Scientist: How does a small protein grip a surface where greasy methionines lie among charged side chains and exposed loop backbone? That is the problem posed by this copper(I)-binding protein from Sulfuricellaceae.

The target sequence is: MLCTLLFSGSNALAKSDNLTVSKAWVRATVPGQEVSGAFMDLTSKTNARLIKAESPVAEIVEIHSMSMQNGVMNMREIKELDLPAGKTIQLAPGGFHIMLINLSKQLKAGDSIPIKLTIKEAGNTDSVISIDAKVK

The starting design, a 69-residue minibinder with three helices, is: MTLEERMKAVNERSRKLGKKPPGYPSSQEKAASMFLLFAYEEEVAKAKSEEEQVEILEKGAEKEEKKNQ

This is the structural model for those sequences.
């Protein structure tokens, strides 16, 4: 029996029936740093919303947006992030991202951080996707 | 001061800078401590050590604070 190997080429890849999470990573911290960010690409087959994120490494996890307006950085929490069907939404520094607040430990490069994402889809169905994000 | 003590001071300076309207994070005071890390992301990403990262953030804090004077 010949086995075909399929390799996922990203740092972390998690899939459900409708959601693909790829390129997940978390920013490393220095001692005394209280917060960090998590970043990833999200692609949903259906219209959906990211409504919650959780991780055991942080007491509080929030979805944030960031923009620059006349050289001023504006960062705010949003309750949910739209995931239009078939579009890849990037959570990246300087844009939408996940904030990890009140970290329980320093996050060191090479660590793997579990993150749970709660997705609300049409018909008010929630699904939970677990991923591992590499600290860089 | 130890590196950790310096970083805690940076956190406080960043929180003060990150509270500026408009768009001040409404939910979490500590989330504002990421202000300097985002503002100086490219420099921090190139740093060769944790100490250099903190030095970059300290200099960034001074620069941003002068803009508020």

Colleague: It has to cover the nonpolar patches while finding partners for the polar groups it buries. The structures and binding effects here, however believable, are all computed rather than measured.

Scientist: What do the swaps M7Q, K30P and V54I do to the starting design?

Colleague: Predicted binding is greatly reduced. Originally, Met7 in the binder's first helix lies against the target loop from Val30 to Gln33, binder loop residue Lys30 hydrogen-bonds to target Asn102, and Val54 in helix 3 grazes target Val30. The variant cannot be placed reliably, so no single swap can be blamed. The start remains the working design.

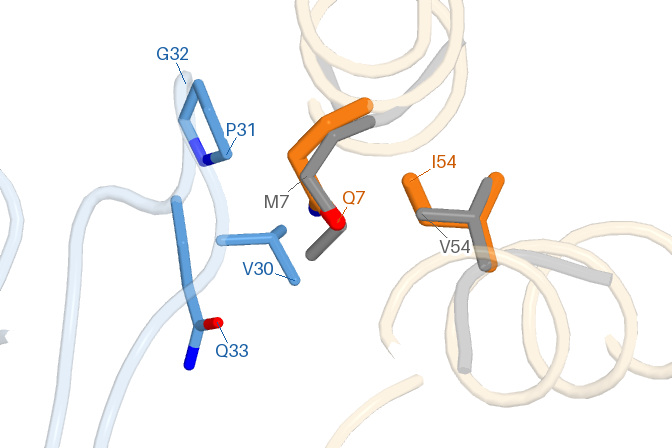
M7Q and V54I near target Val30 to Gln33, with old side chains gray, new ones orange and target residues blue. Dashes in these pictures mark polar contacts in a single prediction; the discussion ignores those that don't recur across predictions.

Scientist: And L3V with M7L, both in helix 1?

Colleague: Again predicted binding is sharply reduced, and the pair is dropped. Binder Leu3 only brushes target Pro31, and the new contacts are uncertain. Both designs so far remove Met7, hinting that its flexible, nonpolar chain suits the target loop, though neither isolates it.

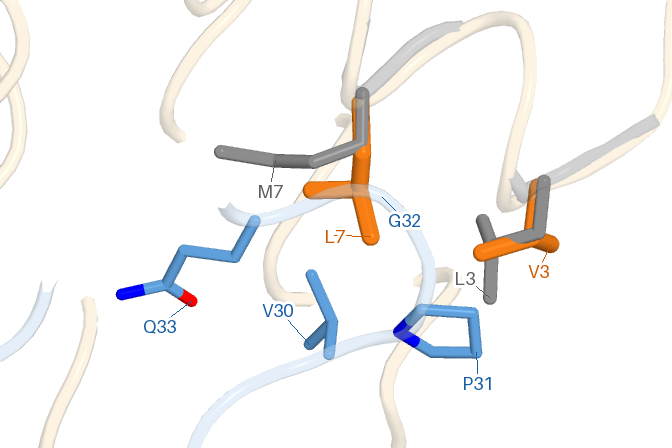
M7L and L3V, laid onto the earlier pose, beside target Val30 to Gln33.

Scientist: What about A39M and A45G in helix 2?

Colleague: Predicted binding is improved, and both enter the working design. Binder Ala39 hardly reaches target Met73, whereas Met39 rests against target Met68. Binder position 45 goes from no lasting contact to a faint one with target Arg27. Added methionine packing is the likelier explanation, but the swaps come together.

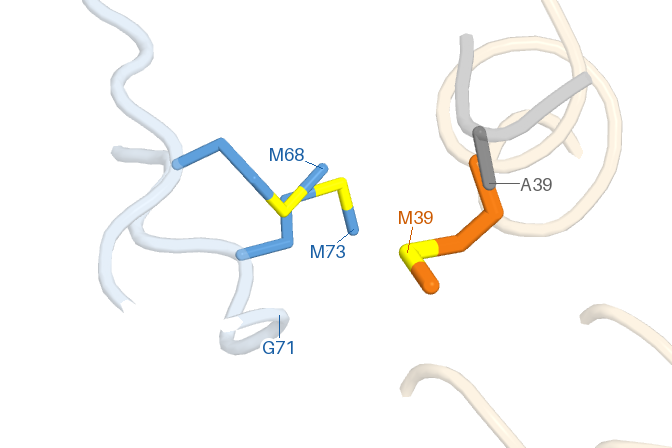
A39M with target Met68, Gly71 and Met73.

Scientist: How does a design with E4W and A31E fare?

Colleague: Its predicted binding is strongly reduced, so it is set aside. In helix 1, Trp4 keeps Glu4's contact with target Pro31 and adds target Gly32, Ser104 and Lys105. In the binder loop, Ala31 touches target Ile101, while Glu31 hydrogen-bonds to target His64 and sits against Met75 and Met99. Burying a charge among those methionines may cost more than the bond repays, though the tryptophan could also be responsible.

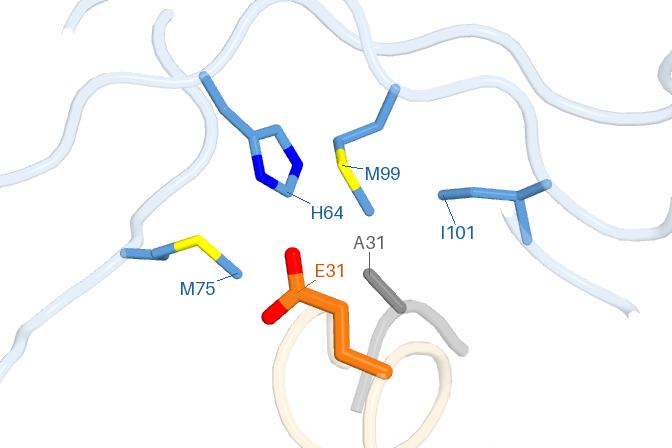
A31E among target His64, Met75, Met99 and Ile101.

Scientist: What does Q53Y do alone?

Colleague: It gives improved predicted binding and is kept. Gln53, in helix 3, leans on target Val30. Tyr53 preserves that contact, adds packing against target Gln33, and hydrogen-bonds to both Gln33 and the backbone of target Ala28. A ring tipped with a hydroxyl seems well matched to this partly greasy, partly polar loop.

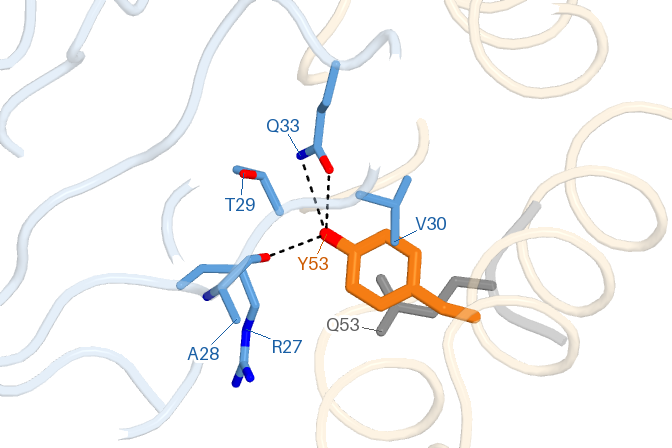
Q53Y beside target Arg27, Ala28, Thr29, Val30 and Gln33.

Scientist: And A32D, in the binder loop?

Colleague: Predicted binding is essentially unchanged. Neither alanine nor aspartate holds a contact with the target here, and the working design keeps Ala32.

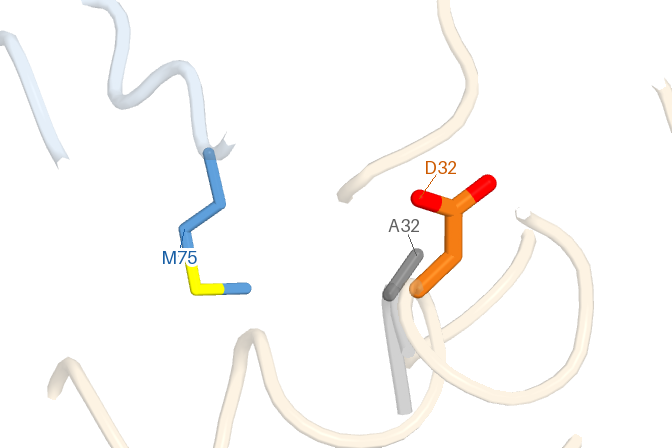
A32D with target Met75.

Scientist: What follows from K20Y, K30S and E50F?

Colleague: A large reduction in predicted binding, so none is kept. Binder Lys20, in helix 1, gives up a hydrogen bond to target Asn74, and position 30 loses contacts that are by now faint. Glu50, in helix 3, lies against target Val30 and hydrogen-bonds to target Gln106, but Phe50 merely skims target Gln33. The binder also sits differently, which makes the causes hard to separate.

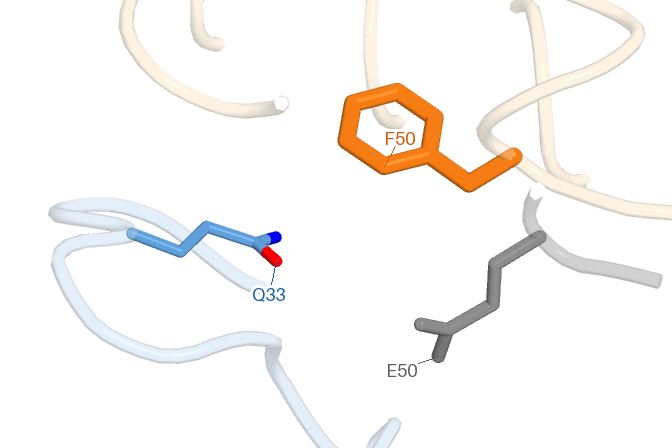
E50F near target Gln33, with the old binder laid onto the new pose.

Scientist: What about Q28R, M34G and G60A?

Colleague: With these, predicted binding is improved, and all three carry forward. Met34, in helix 2, presses on target Val35, Ser36 and Met99, while Gly34 makes only glancing contacts. Yet binder Ser33 gains a hydrogen bond to target Glu34, and binder Phe38 reaches target Gly37 while leaving Met66. Removing bulk may let these neighbours settle closer. The other swaps could contribute too, although binder loop position 28 touches only lightly before and after, and position 60 in helix 3 stays clear of the target.

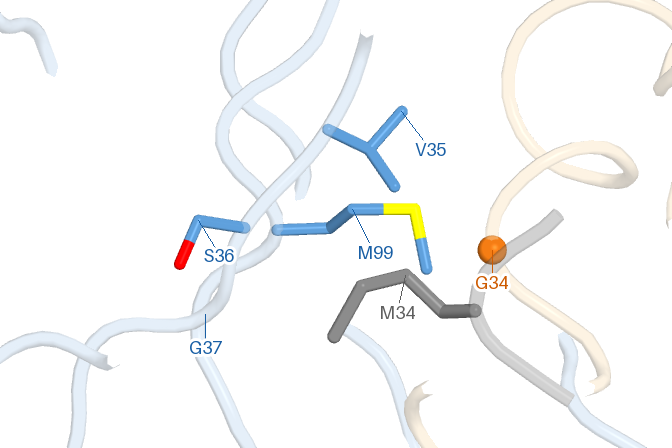
M34G with target Val35, Ser36, Gly37 and Met99.

Scientist: Then what happens with E4N and G34I?

Colleague: Predicted binding is heavily reduced, and the working design stands. Binder Ile34 meets target Val35, Met75 and Met99 more fully than glycine does, but the bond from binder Ser33 to target Glu34 disappears. Binder Asn4 keeps target Pro31 and loses Gly32. This fits a need for little bulk at position 34, with the caveat that two residues change.

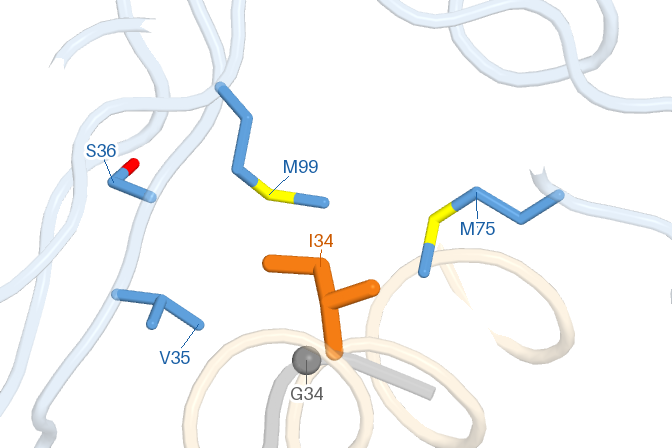
G34I with target Val35, Ser36, Met75 and Met99.

Scientist: What is the effect of E50K by itself?

Colleague: Greatly reduced predicted binding, so Glu50 stays. No dependable arrangement emerges for the lysine variant. Since the glutamate contacts target Val30 and hydrogen-bonds to target Gln106, its charge or its ability to accept that bond probably matters. The earlier phenylalanine lacks both properties as well.

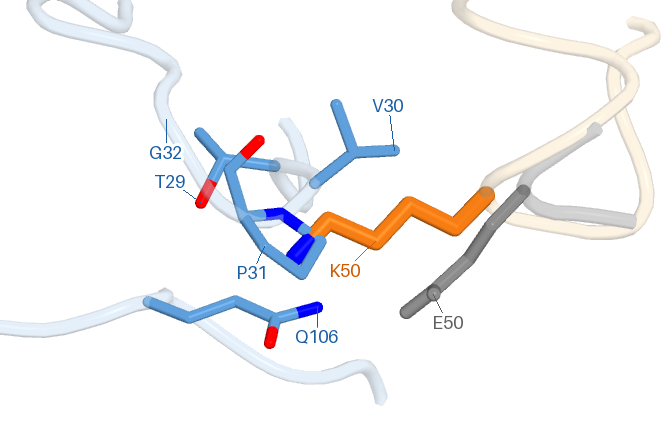
E50K, laid onto the earlier pose, near target Thr29 to Gly32 and Gln106.

Scientist: How does A32D behave in the present working design?

Colleague: It leaves predicted binding about unchanged and is not adopted. Binder position 32 still has no persistent partner on the target with either side chain.

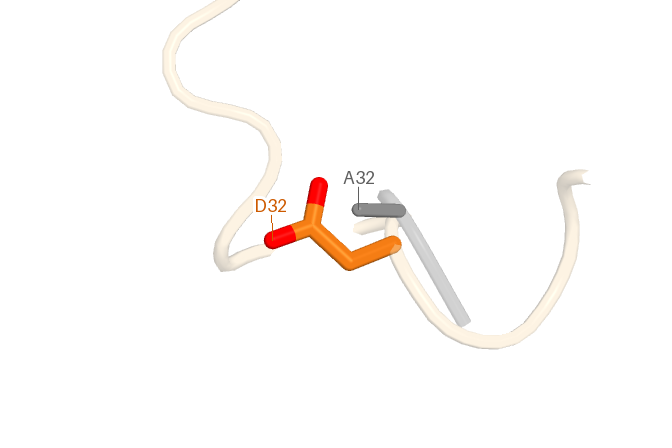
A32D, with no target residue close enough to be drawn.

Scientist: And E4Q together with K30E?

Colleague: Predicted binding is practically unchanged, so neither is taken up. Binder Gln4 covers target Pro31 and Gly32 just as glutamate does. Binder Glu30, like lysine, only grazes target Val35, Ile101 and Asn102, adding a light touch on Ile60. Neither original charge appears essential.

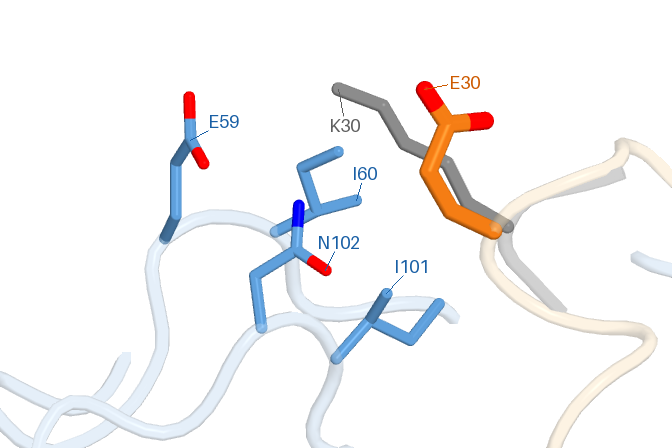
K30E near target Glu59, Ile60, Ile101 and Asn102.

Scientist: What comes of A31P, F38Y and E41V?

Colleague: Predicted binding is severely reduced, and all are discarded. In helix 2, Phe38 nestles among target Ser36, Gly37, Phe39, Met75, His97 and Met99, and Glu41 forms a salt bridge with target Arg27. Neither replacement holds any contact as the binder shifts. Binder position 31 also trades packing on target Met99 for a brush with Met73. An unwelcome hydroxyl, a lost ion pair or a stiffened loop could each explain it.

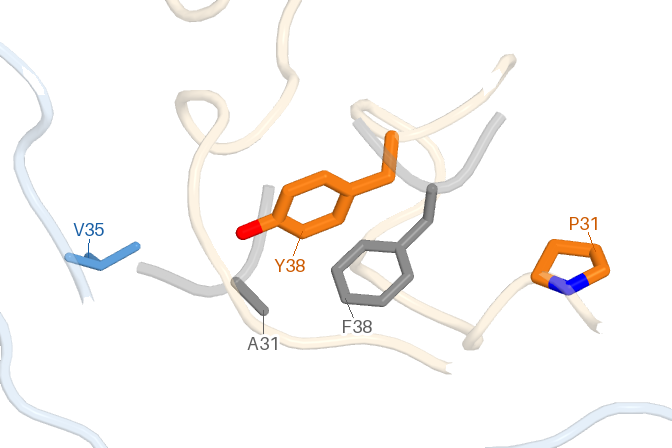
F38Y and A31P near target Val35, with the old binder laid onto the new pose.

Scientist: How about L3H and Y24M?

Colleague: That design shows much reduced predicted binding and goes no further. Binder Leu3 scarcely meets target Pro31, binder loop residue Tyr24 has no stable contact, and the variant's placement is uncertain. The contacts do not explain this result.

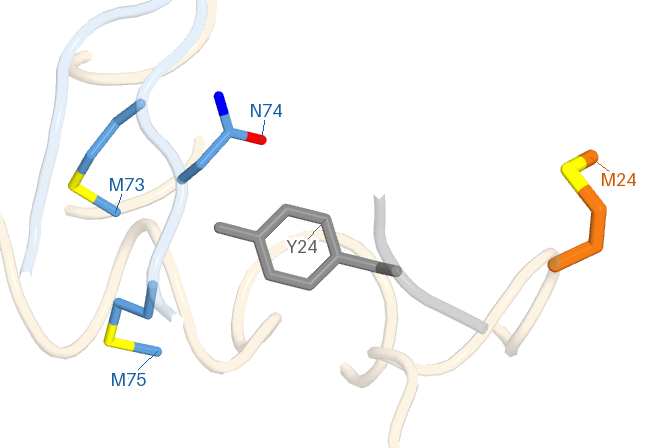
Y24M, laid onto the earlier pose, near target Met73, Asn74 and Met75.

Scientist: What does P21A with A32D give?

Colleague: Improved predicted binding, and both loop swaps join the working design. Binder position 21 has no lasting contact either way, but Asp32 now lies against target Met99. Between them, binder Gly23 forms a backbone-to-backbone hydrogen bond with target Met75, while binder Tyr24 and Pro25 settle on target Met73 and Met75 respectively. Because A32D alone makes little difference, removing the proline may be what frees the loop, though the two swaps might need each other.

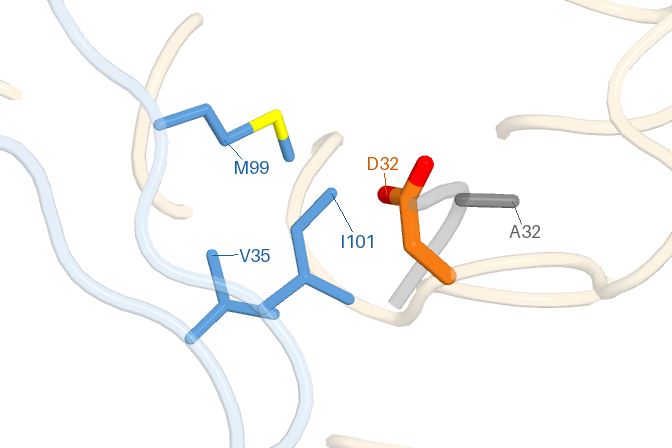
A32D near target Val35, Met99 and Ile101, with the old binder laid onto the new pose.

Scientist: And V44F, in helix 2?

Colleague: Predicted binding is reduced, so valine stays. Binder Val44 just reaches target Arg27, and Phe44 lies firmly against it. However, binder Glu41 loses its packing on that arginine, and binder Tyr53 loses its bond to the backbone of target Ala28. The ring seems to gain its contact at its neighbours' expense.

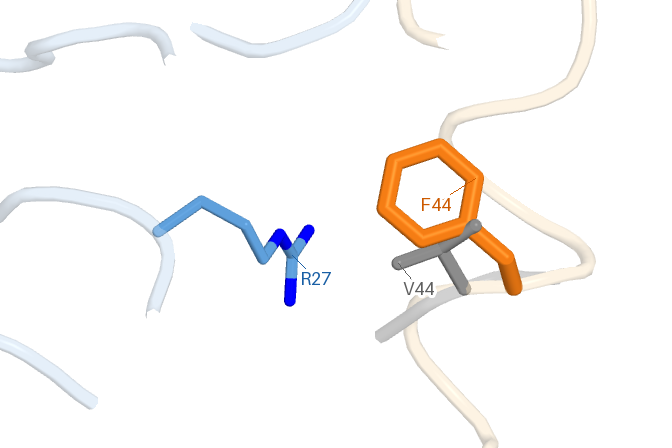
V44F beside target Arg27.

Scientist: What does E4A do?

Colleague: Predicted binding remains roughly unchanged, and Glu4 is retained. Binder Ala4 still touches target Pro31 but lets go of Gly32, suggesting that this contact and the charge are both dispensable.

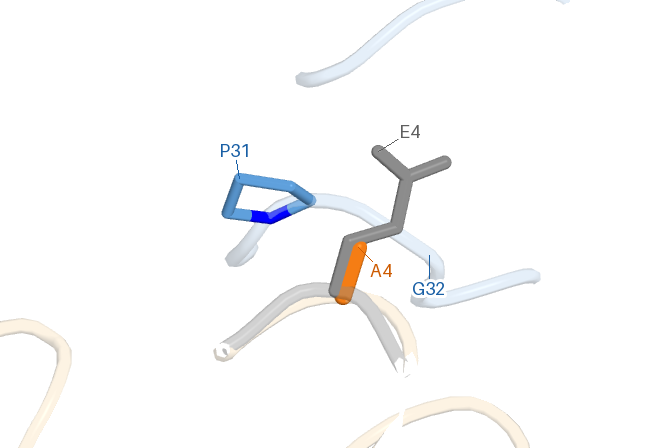
E4A beside target Pro31 and Gly32.

Scientist: What about E4N, F35E and Y53I?

Colleague: Predicted binding is greatly reduced, and none is carried forward. Binder Ile53 keeps target Val30 but cannot make the tyrosine's hydrogen bonds. In helix 2, Phe35 rests on target Met73, whereas charged Glu35 only skims Met73 and Met75. Binder Asn4 again loses target Gly32, and the binder loop's backbone bond to target Met75 also goes. Losing the two rings is a plausible cause, but Asn4 appears only in designs that fare badly, so it cannot be cleared.

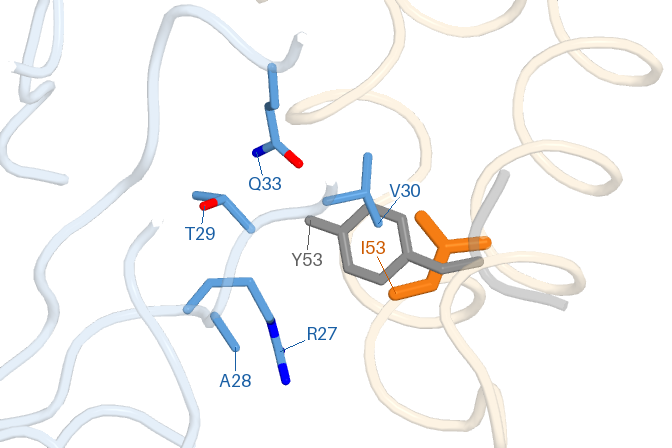
Y53I beside target Arg27, Ala28, Thr29, Val30 and Gln33.

Scientist: Which design is best overall?

Colleague: The one carrying P21A, Q28R, A32D, M34G, A39M, A45G, Q53Y and G60A. Its predicted binding is greatly improved over the start, and its interface is modelled with confidence.

Its sequence is: MTLEERMKAVNERSRKLGKKAPGYPSSREKADSGFLLFMYEEEVGKAKSEEEYVEILEKAAEKEEKKNQ

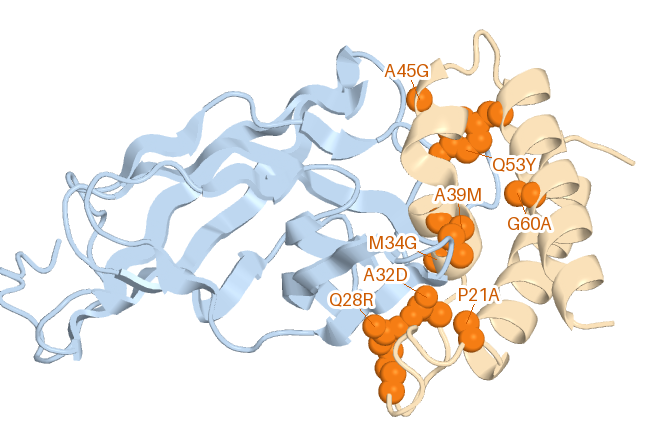
The whole final complex, with the target pale blue, the binder pale orange and side chains that differ from the start as orange spheres.

Scientist: So what does this target want from a binder?

Colleague: The predictions favor nonpolar cover for its methionine-rich strands. Binder Phe38 sits against target Met75, His97 and Met99, binder Phe35 against target Met73, and binder Met39 against target Met68 and Met73. They also seem to favor glycine at binder position 34 and a loop able to pair its backbone with target Met75, though that evidence comes from combined swaps.

Around target Val30, they favor packing joined to hydrogen bonding. Single swaps support binder Tyr53 and Glu50 most directly, with weaker evidence for binder Met7. Salt bridges complete the modelled interface: binder Arg15, Arg28 and Glu41 pair with target Glu34, Glu62 and Arg27 respectively. Binder position 4 tolerates glutamine or alanine, and position 30 tolerates glutamate.

On the binder, the predictions argue against lysine at 50 and a bulky ring at 44, and more tentatively against bulk at 34, glutamate at 31 or 35, and replacing Phe38. An added contact is expected to help most when it leaves the neighbouring hydrogen bonds intact.